Interviewer: The target is a bacterial Immunity 53 family protein, with the sequence: MDALEWLQQWYLSQCDGDWEHDSGITIDTLDNPGWRMEINLWGTTFSDLTLERITVERTDDNWYHAWIENNKFELACGPLNLTEGIEVFKKLTER

The starting nanobody, numbered sequentially, is: QVQLVESGGGLVQAGGSLRLSCAASGSSISNDAMGWYRQAPGKQRELVATISSSGSTNYADSVKGRFTISRDNAKNTVYLQMNSLKPEDTAVYYCRHWKLTGRSFDAYWGQGTQVTVSS

The two are predicted to dock like this:
Amino acid sequence: MDALEWLQQWYLSQCDGDWEHDSGITIDTLDNPGWRMEINLWGTTFSDLTLERITVERTDDNWYHAWIENNKFELACGPLNLTEGIEVFKKLTER
Amino acid sequence: QVQLVESGGGLVQAGGSLRLSCAASGSSISNDAMGWYRQAPGKQRELVATISSSGSTNYADSVKGRFTISRDNAKNTVYLQMNSLKPEDTAVYYCRHWKLTGRSFDAYWGQGTQVTVSS
């Protein structure tokens, strides 16, 4: 399953009428350039997930950071690293 | 303008200890992740340790149990306590500051401090 298709299915699986109305998932561009993604874990079946900060810095345009803070999964990444970032989250949910 | 200034490097015998400091100015580090990298002669710069804004830490396998990263937000400073030093720890050590603000992910380097471990 493609990473984006997986994220859509995961999102749908967590929708309960409240979680997706309050914050759910955001994906936005960064001025770097790059992407940020934030997944609110509070109110999901994954609210107890933890993650030691992942820091990958390859080149100016090829990088990603992933962490969990304030019960949110946070991703910041380069312009072509969004799929990699989604895969980090997917692997966390599969542990 | 963010500036990071490392200090505390020097020459030390194997088995010894050093404490590195990274003083930040121009921006508060209180809400930001910080880290230490090192670069040995002829090698690429490598991540040594990170500390989150909440104090959670992560270490490279080569330094686990010997190095401790810490922060003092009131002094706007990050530390690296290095114990049981080995000759292979010889490198220039760099402070790293990451700041996510809205739509900007900014990353800053310090100028580095030399650590030399003699056998």
């Amino acid at each position: 399953m493609d990473a984006l298709e997986w994220l859509q299915q995961w999102y749908l699986s967590q929708c309960d009428g409240d979680w997706e109305h309050d914050s759910g998932i955001t994906i936005d561009t960064l001025d770097n350039p790059g992407w940020r993604m934030e997944i609110n874990l509070w109110g999901t079946t994954f609210s107890d997930l933890t993650l030691e900060r992942i820091t990958v810095e390859r080149t100016d345009d090829n990088w990603y950071h992933a962490w969990i803070e304030n019960n949110k999964f946070e991703l910041a990444c380069g312009p072509l690293n969004l799929t990699e970032g989604i895969e980090v989250f997917k692997k966390l949910t599969e542990r | 303008q963010v500036q990071l200034v490392e200090s505390g490097g020097g020459l030390v015998q194997a088995g010894g200890s050093l404490r590195l400091s990274c003083a930040a100015s121009g921006s508060s580090i209180s809400n930001d992740a910080m880290g230490w990298y090192r670069q040995a002669p002829g090698k690429q710069r490598e991540l040594v340790a990170t500390i989150s804004s909440s104090g959670s830490t992560n270490y490279a396998d080569s330094v686990k149990g010997r190095f401790t990263i810490s922060r003092d937000n009131a002094k706007n400073t990050v530390y690296l306590q290095m114990n049981s030093l080995k000759p292979e720890d010889t490198a220039v050590y760099y402070c790293r500051h990451w700041k996510l603000t809205g739509r900007s992910f900014d990353a800053y380097w310090g100028q580095g401090t030399q650590v030399t471990v003699s056998s």

Designer: All structures and binding effects here come from prediction, not laboratory measurement.

Interviewer: Do the binder mutations N58Y and S104K give the target a stronger partner?

Designer: Yes, a stronger one is predicted, and it becomes the parent. In CDR3, S104 only grazes target L30 and N32, whereas lysine lies against target D31, plausibly suiting its negative charge. Position 58, in CDR2, skims target E52 before and after. Neither mutation can be credited alone.

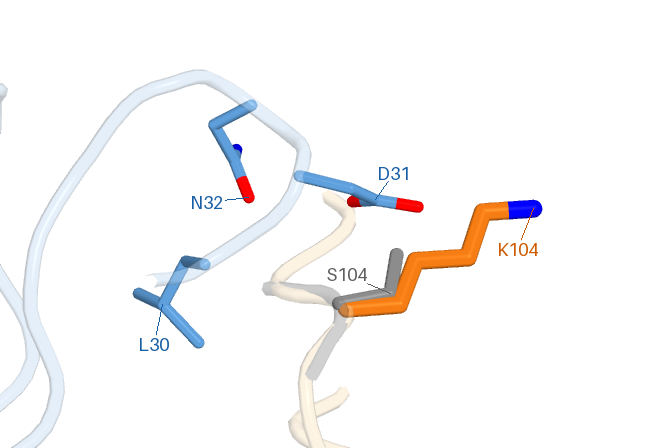
S104K beside target L30, D31 and N32, with the old side chain gray, the new one orange and target residues blue. Each close-up shows one of several predicted models, with close polar atoms joined by dashes; a bond that most other predictions lack is treated as absent in the text.

Interviewer: How do L100D and R103H together rank against the parent?

Designer: Below it in predicted binding. At CDR3 position 100, aspartate trades leucine's packing against target R36 and W67 for a salt bridge to R36. H103 keeps the backbone hydrogen bond to target D31 but loses arginine's salt bridge to target D28. The new charge pair apparently cannot cover those losses.

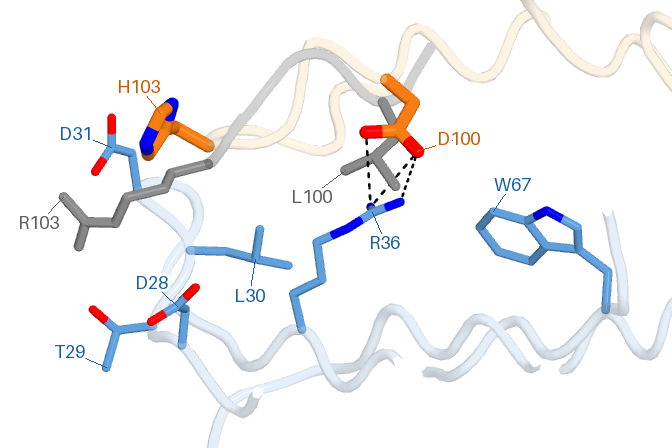
L100D and R103H with target D28, D31, R36 and W67.

Interviewer: Do A33Y, K99Q and K104Y compromise binding?

Designer: Yes, severely in the prediction, which cannot place the binder reliably. In the parent, CDR1's A33 touches target R53, K104 touches target D31, and CDR3's K99 has no lasting contact. Added bulk or lost positive charge could be responsible, but there are no trustworthy new contacts to check.

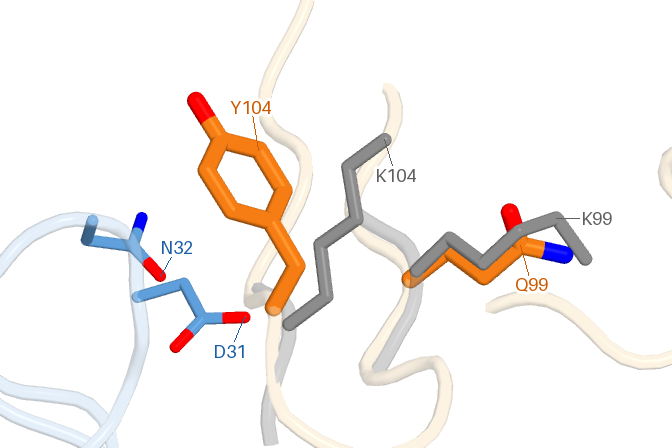
K99Q and K104Y near target D31 and N32.

Interviewer: Say what A33L, L100W and R103K do to the interaction.

Designer: They are predicted to tighten it, making this the new parent. L33 still meets target R53, and K103 keeps arginine's links to target D28 and D31. W100 keeps target R36 and exchanges W67 for L30 and A76, which may suit its broad ring. Binder W98 gains a hydrogen bond to target H65, and K104 reaches target N32, while binder G102 loses its hydrogen bond to R36 and F105 leaves A76. The credit belongs to the set.

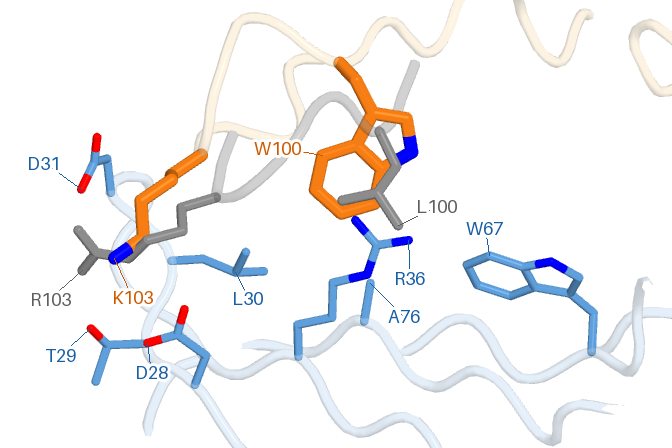
L100W and R103K with target D28, L30, D31, R36, W67 and A76.

Interviewer: Does Y58V make a stronger partner?

Designer: Yes, according to the prediction, and it is carried forward. In this parent, Y58 rests against target E52, as does the valine replacing it. A compact side chain may fit more easily, but the contacts don't explain the gain.

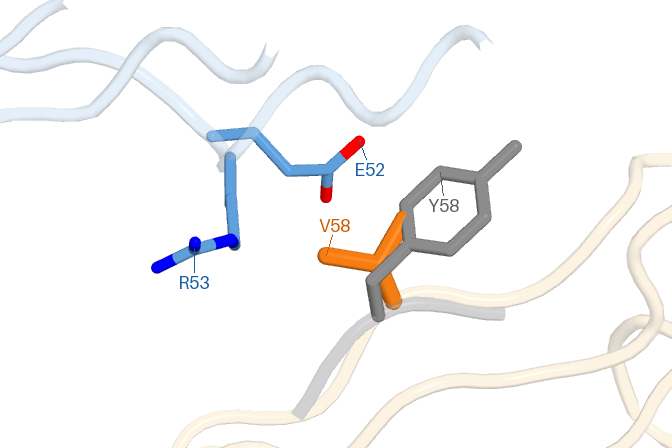
Y58V beside target E52 and R53.

Interviewer: Where do L33I and R96Y rank?

Designer: Far below the parent, with no dependable binding pose predicted. L33 normally contacts target R53, and R96, at the base of CDR3, forms a salt bridge with target E57. Tyrosine cannot supply that charge, a likely cause, although isoleucine may contribute.

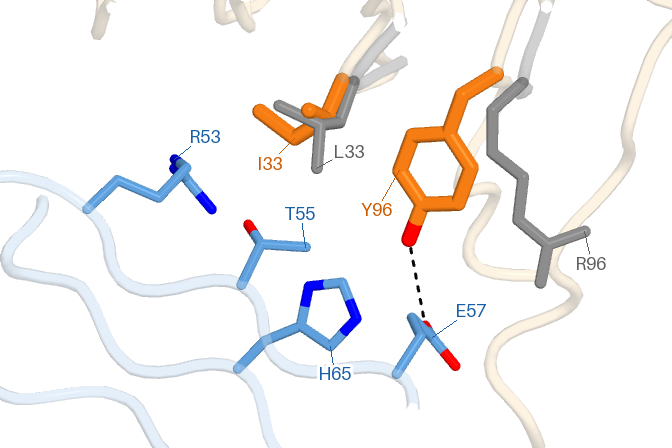
L33I and R96Y with target R53, T55, E57 and H65.

Interviewer: Is binding compromised by L33A, K103R and K104S?

Designer: Yes, it is predicted to weaken. R103 adds a salt bridge to target D31, and binder F105 regains target A76. However, A33 scarcely reaches target R53, S104 replaces lysine's packing along target D31 and N32 with a hydrogen bond to N32, and binder W98 loses its hydrogen bond to target H65. The shorter side chains may sacrifice more than the new bonds return.

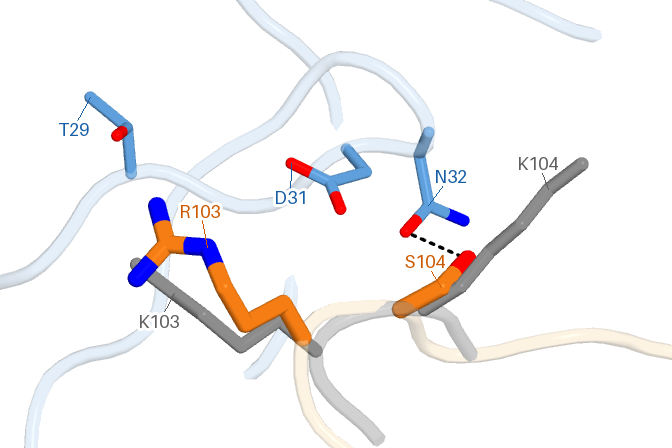
K103R and K104S with target T29, D31 and N32.

Interviewer: What does K103F do to the interaction?

Designer: It greatly loosens the modelled interaction. The backbone bond to target D31 survives, binder W100 gains target W67, and binder G102 bonds to target R36 again, but K104 loses target N32. Those shifts hardly explain so large a drop. I infer that a positive charge suits the region around target D28 and D31 better than a hydrophobic ring.

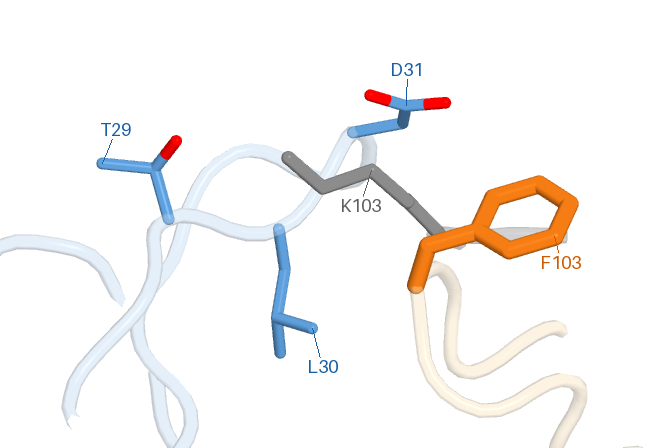
K103F beside target T29, L30 and D31.

Interviewer: Does L33F give the target a stronger partner?

Designer: No, a weaker one is expected. Phenylalanine keeps leucine's contact with target R53 and adds target H65, while binder F105 picks up target A76. The extra contacts don't account for the decline; perhaps the rigid ring fits awkwardly.

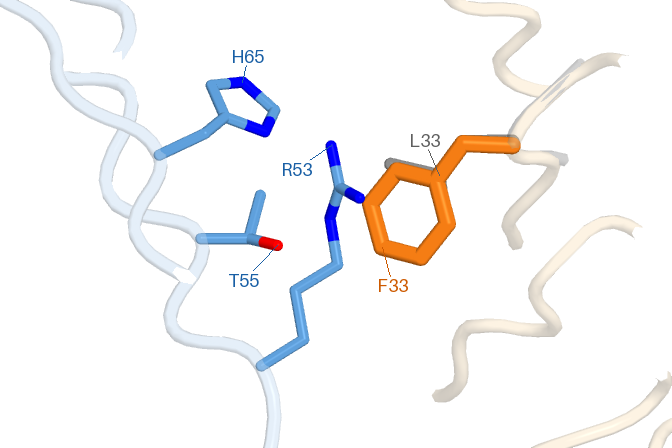
L33F with target R53, T55 and H65.

Interviewer: How should L33M with K104R be ranked?

Designer: Below the parent in computed binding, though both mutations are conservative. M33 still touches target R53. R104 retains target D31 and N32 and adds a hydrogen bond to D31's backbone. Binder W98 loses its hydrogen bond to target H65, a possible cost that cannot be assigned to either mutation.

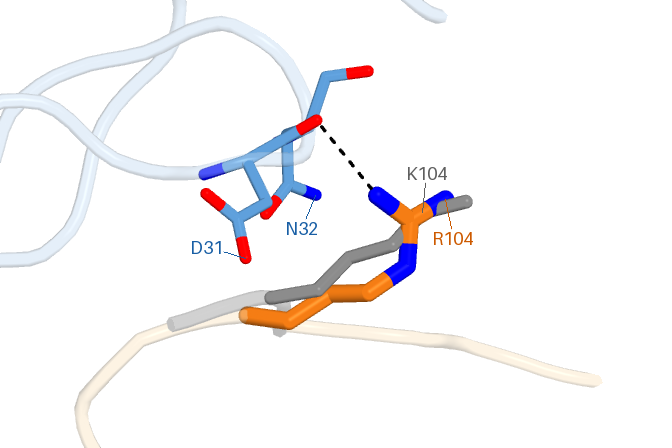
K104R beside target D31 and N32.

Interviewer: Do L33I and R96I compromise binding?

Designer: Yes, the predicted loss is large. I33 keeps target R53, but I96 gives up the salt bridge to target E57 and finds no stable replacement. Framework Y37 now touches E57 without hydrogen bonding, and binder L47 and W98 leave target T55. Binder W100 and G102 gain contacts with target W67 and R36, respectively. Removing the charge seems to unsettle the surrounding patch.

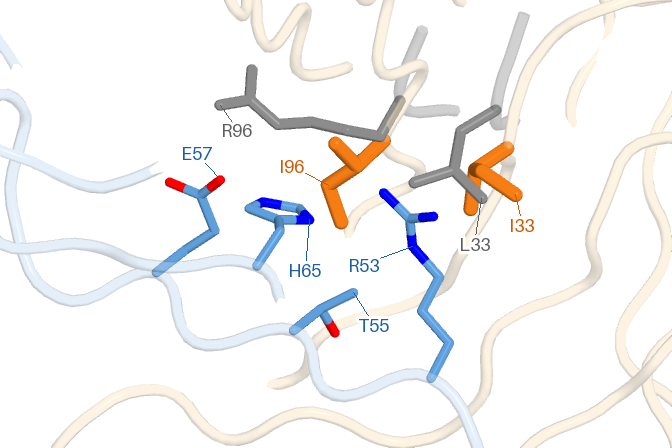
L33I and R96I with target R53, T55, E57 and H65.

Interviewer: What does V58N do to the interaction?

Designer: It loosens it in the prediction. Valine sits against target E52, while the original asparagine only brushes target E52 and R53. Since valine also outranks tyrosine, a compact nonpolar group probably suits this spot.

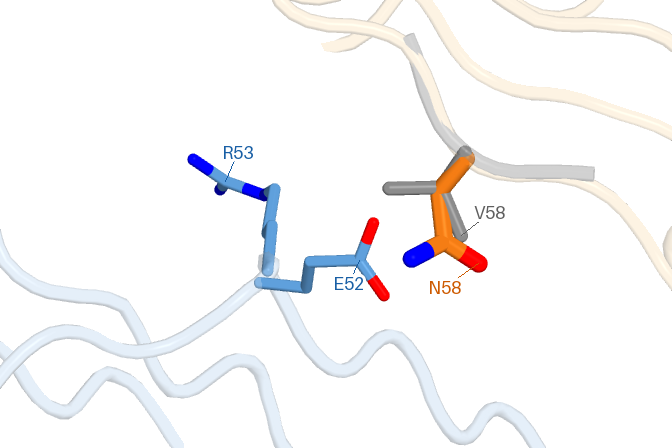
V58N beside target E52 and R53.

Interviewer: Do L33F, K103H and F105L make a stronger partner?

Designer: No, a much weaker one is predicted. F33 keeps target R53, and H103 keeps the backbone bond to target D31, though histidine is mostly uncharged. In CDR3, L105 preserves phenylalanine's backbone bond to target N32 and contact with target W63, but loses target H65. L33F is already unfavorable alone; losing the charge and the ring may deepen the drop.

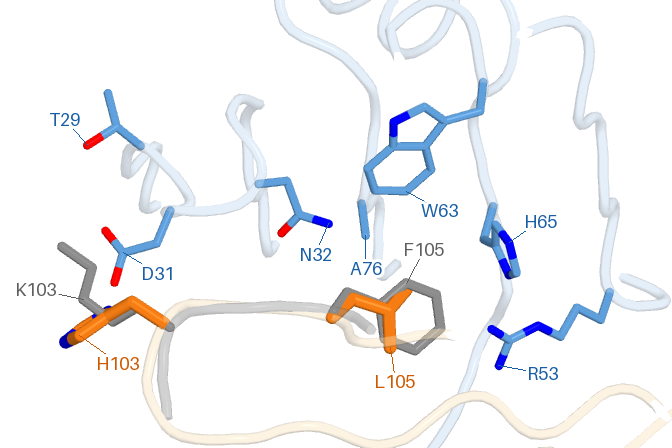
K103H and F105L with target D31, N32, W63 and H65.

Interviewer: Where does L33I with F105N rank?

Designer: Far below the parent, and the predicted placement is unreliable. The parent has L33 against target R53 and F105 against target W63 and H65. Small, polar asparagine probably cannot cover those rings, though its effect is not separated from isoleucine's.

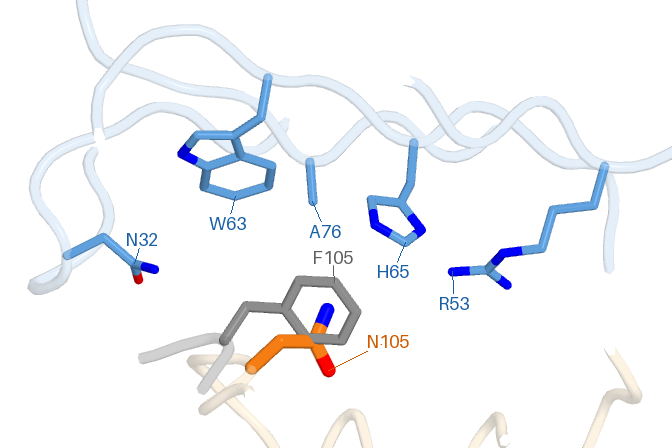
F105N, laid onto the parent's pose, near target N32, W63 and H65.

Interviewer: Do R96L and K103R compromise binding?

Designer: Yes, heavily, the prediction says. R103 adds a salt bridge to target D31, but L96 forfeits the one to target E57. Binder Y37 shifts its hydrogen bonding from E57 to target T55, and binder L47 and W98 lose T55. Every variant lacking R96 fares very poorly, which implicates that charge pair, though each carries another mutation.

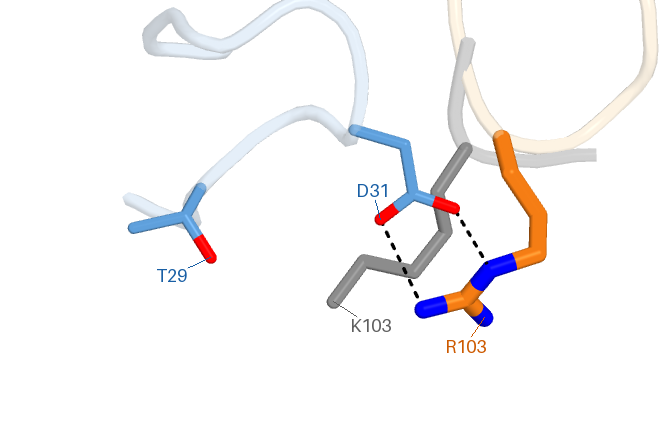
K103R beside target T29 and D31.

Interviewer: Say what F105Q does to the interaction.

Designer: It is predicted to loosen it drastically, leaving no credible pose. This mutation stands alone, so the loss traces to position 105. Glutamine could in principle keep the backbone bond to target N32, which suggests that phenylalanine's ring against target W63 and H65 is what matters.

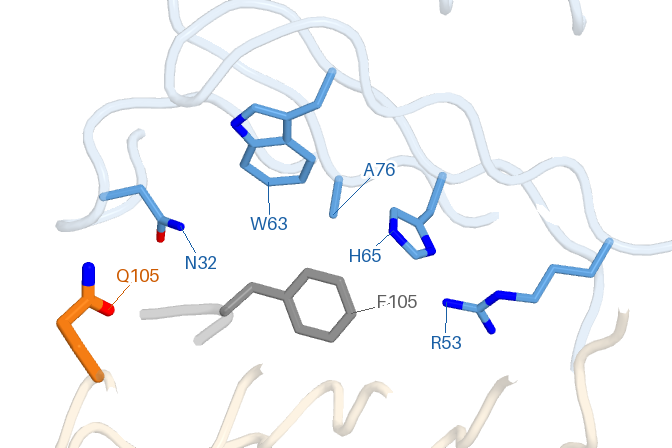
F105Q, laid onto the parent's pose, near target N32, W63 and H65.

Interviewer: Do T50S and W100L give the target a stronger partner?

Designer: No, a far weaker one is predicted. In CDR2, T50's faint contact with target T55 disappears with serine. L100 touches target R36 and W67 instead of tryptophan's L30, R36 and A76. Binder F105 regains A76, but L47 loses T55, and K104 loses target D31 and N32. Tryptophan may help position the loop, although T50S could share the blame.

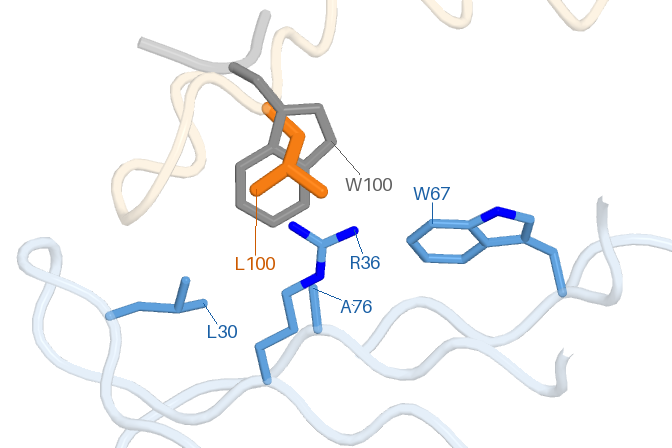
W100L with target L30, R36, W67 and A76.

Interviewer: Which design is best overall?

Designer: The parent established by Y58V, predicted to bind far better than the start, with a confidently modelled interface. It carries A33L, N58V, L100W, R103K and S104K: QVQLVESGGGLVQAGGSLRLSCAASGSSISNDLMGWYRQAPGKQRELVATISSSGSTVYADSVKGRFTISRDNAKNTVYLQMNSLKPEDTAVYYCRHWKWTGKKFDAYWGQGTQVTVSS

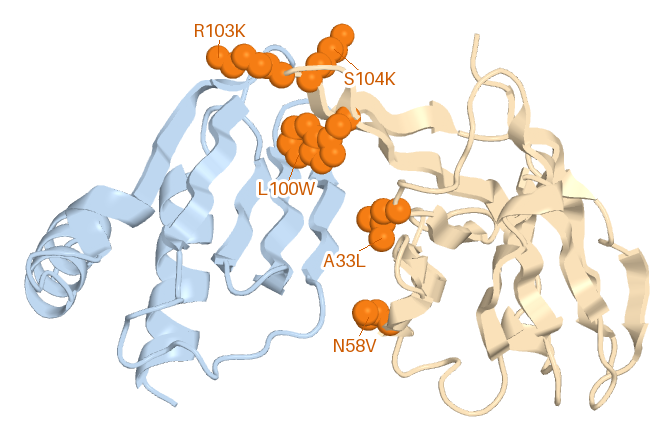
The final complex, with the target pale blue, the binder pale orange and side chains differing from the start as orange spheres.

Interviewer: What does this target want from a binder?

Designer: The predictions favor a CDR3 combining aromatic packing with well-placed positive charges. Binder F105 covers target W63 and H65, W100 spans target L30, R36 and A76, and W98, never varied, meets target T55, E57 and H65. Binder R96 pairs with target E57, supported by Y37, while lysines at 103 and 104 suit the loop around target D31. Outside CDR3, they favor moderately sized nonpolar residues: leucine at 33 against target R53, and valine at 58 against target E52.

They argue against polar side chains at 105, uncharged ones at 96 or 103, smaller ones at 100 and aromatic rings at 33. The evidence is most direct for positions 33, 58, 103 and 105, each changed alone. Added salt bridges or hydrogen bonds do not rescue predicted binding in variants that give up established contacts.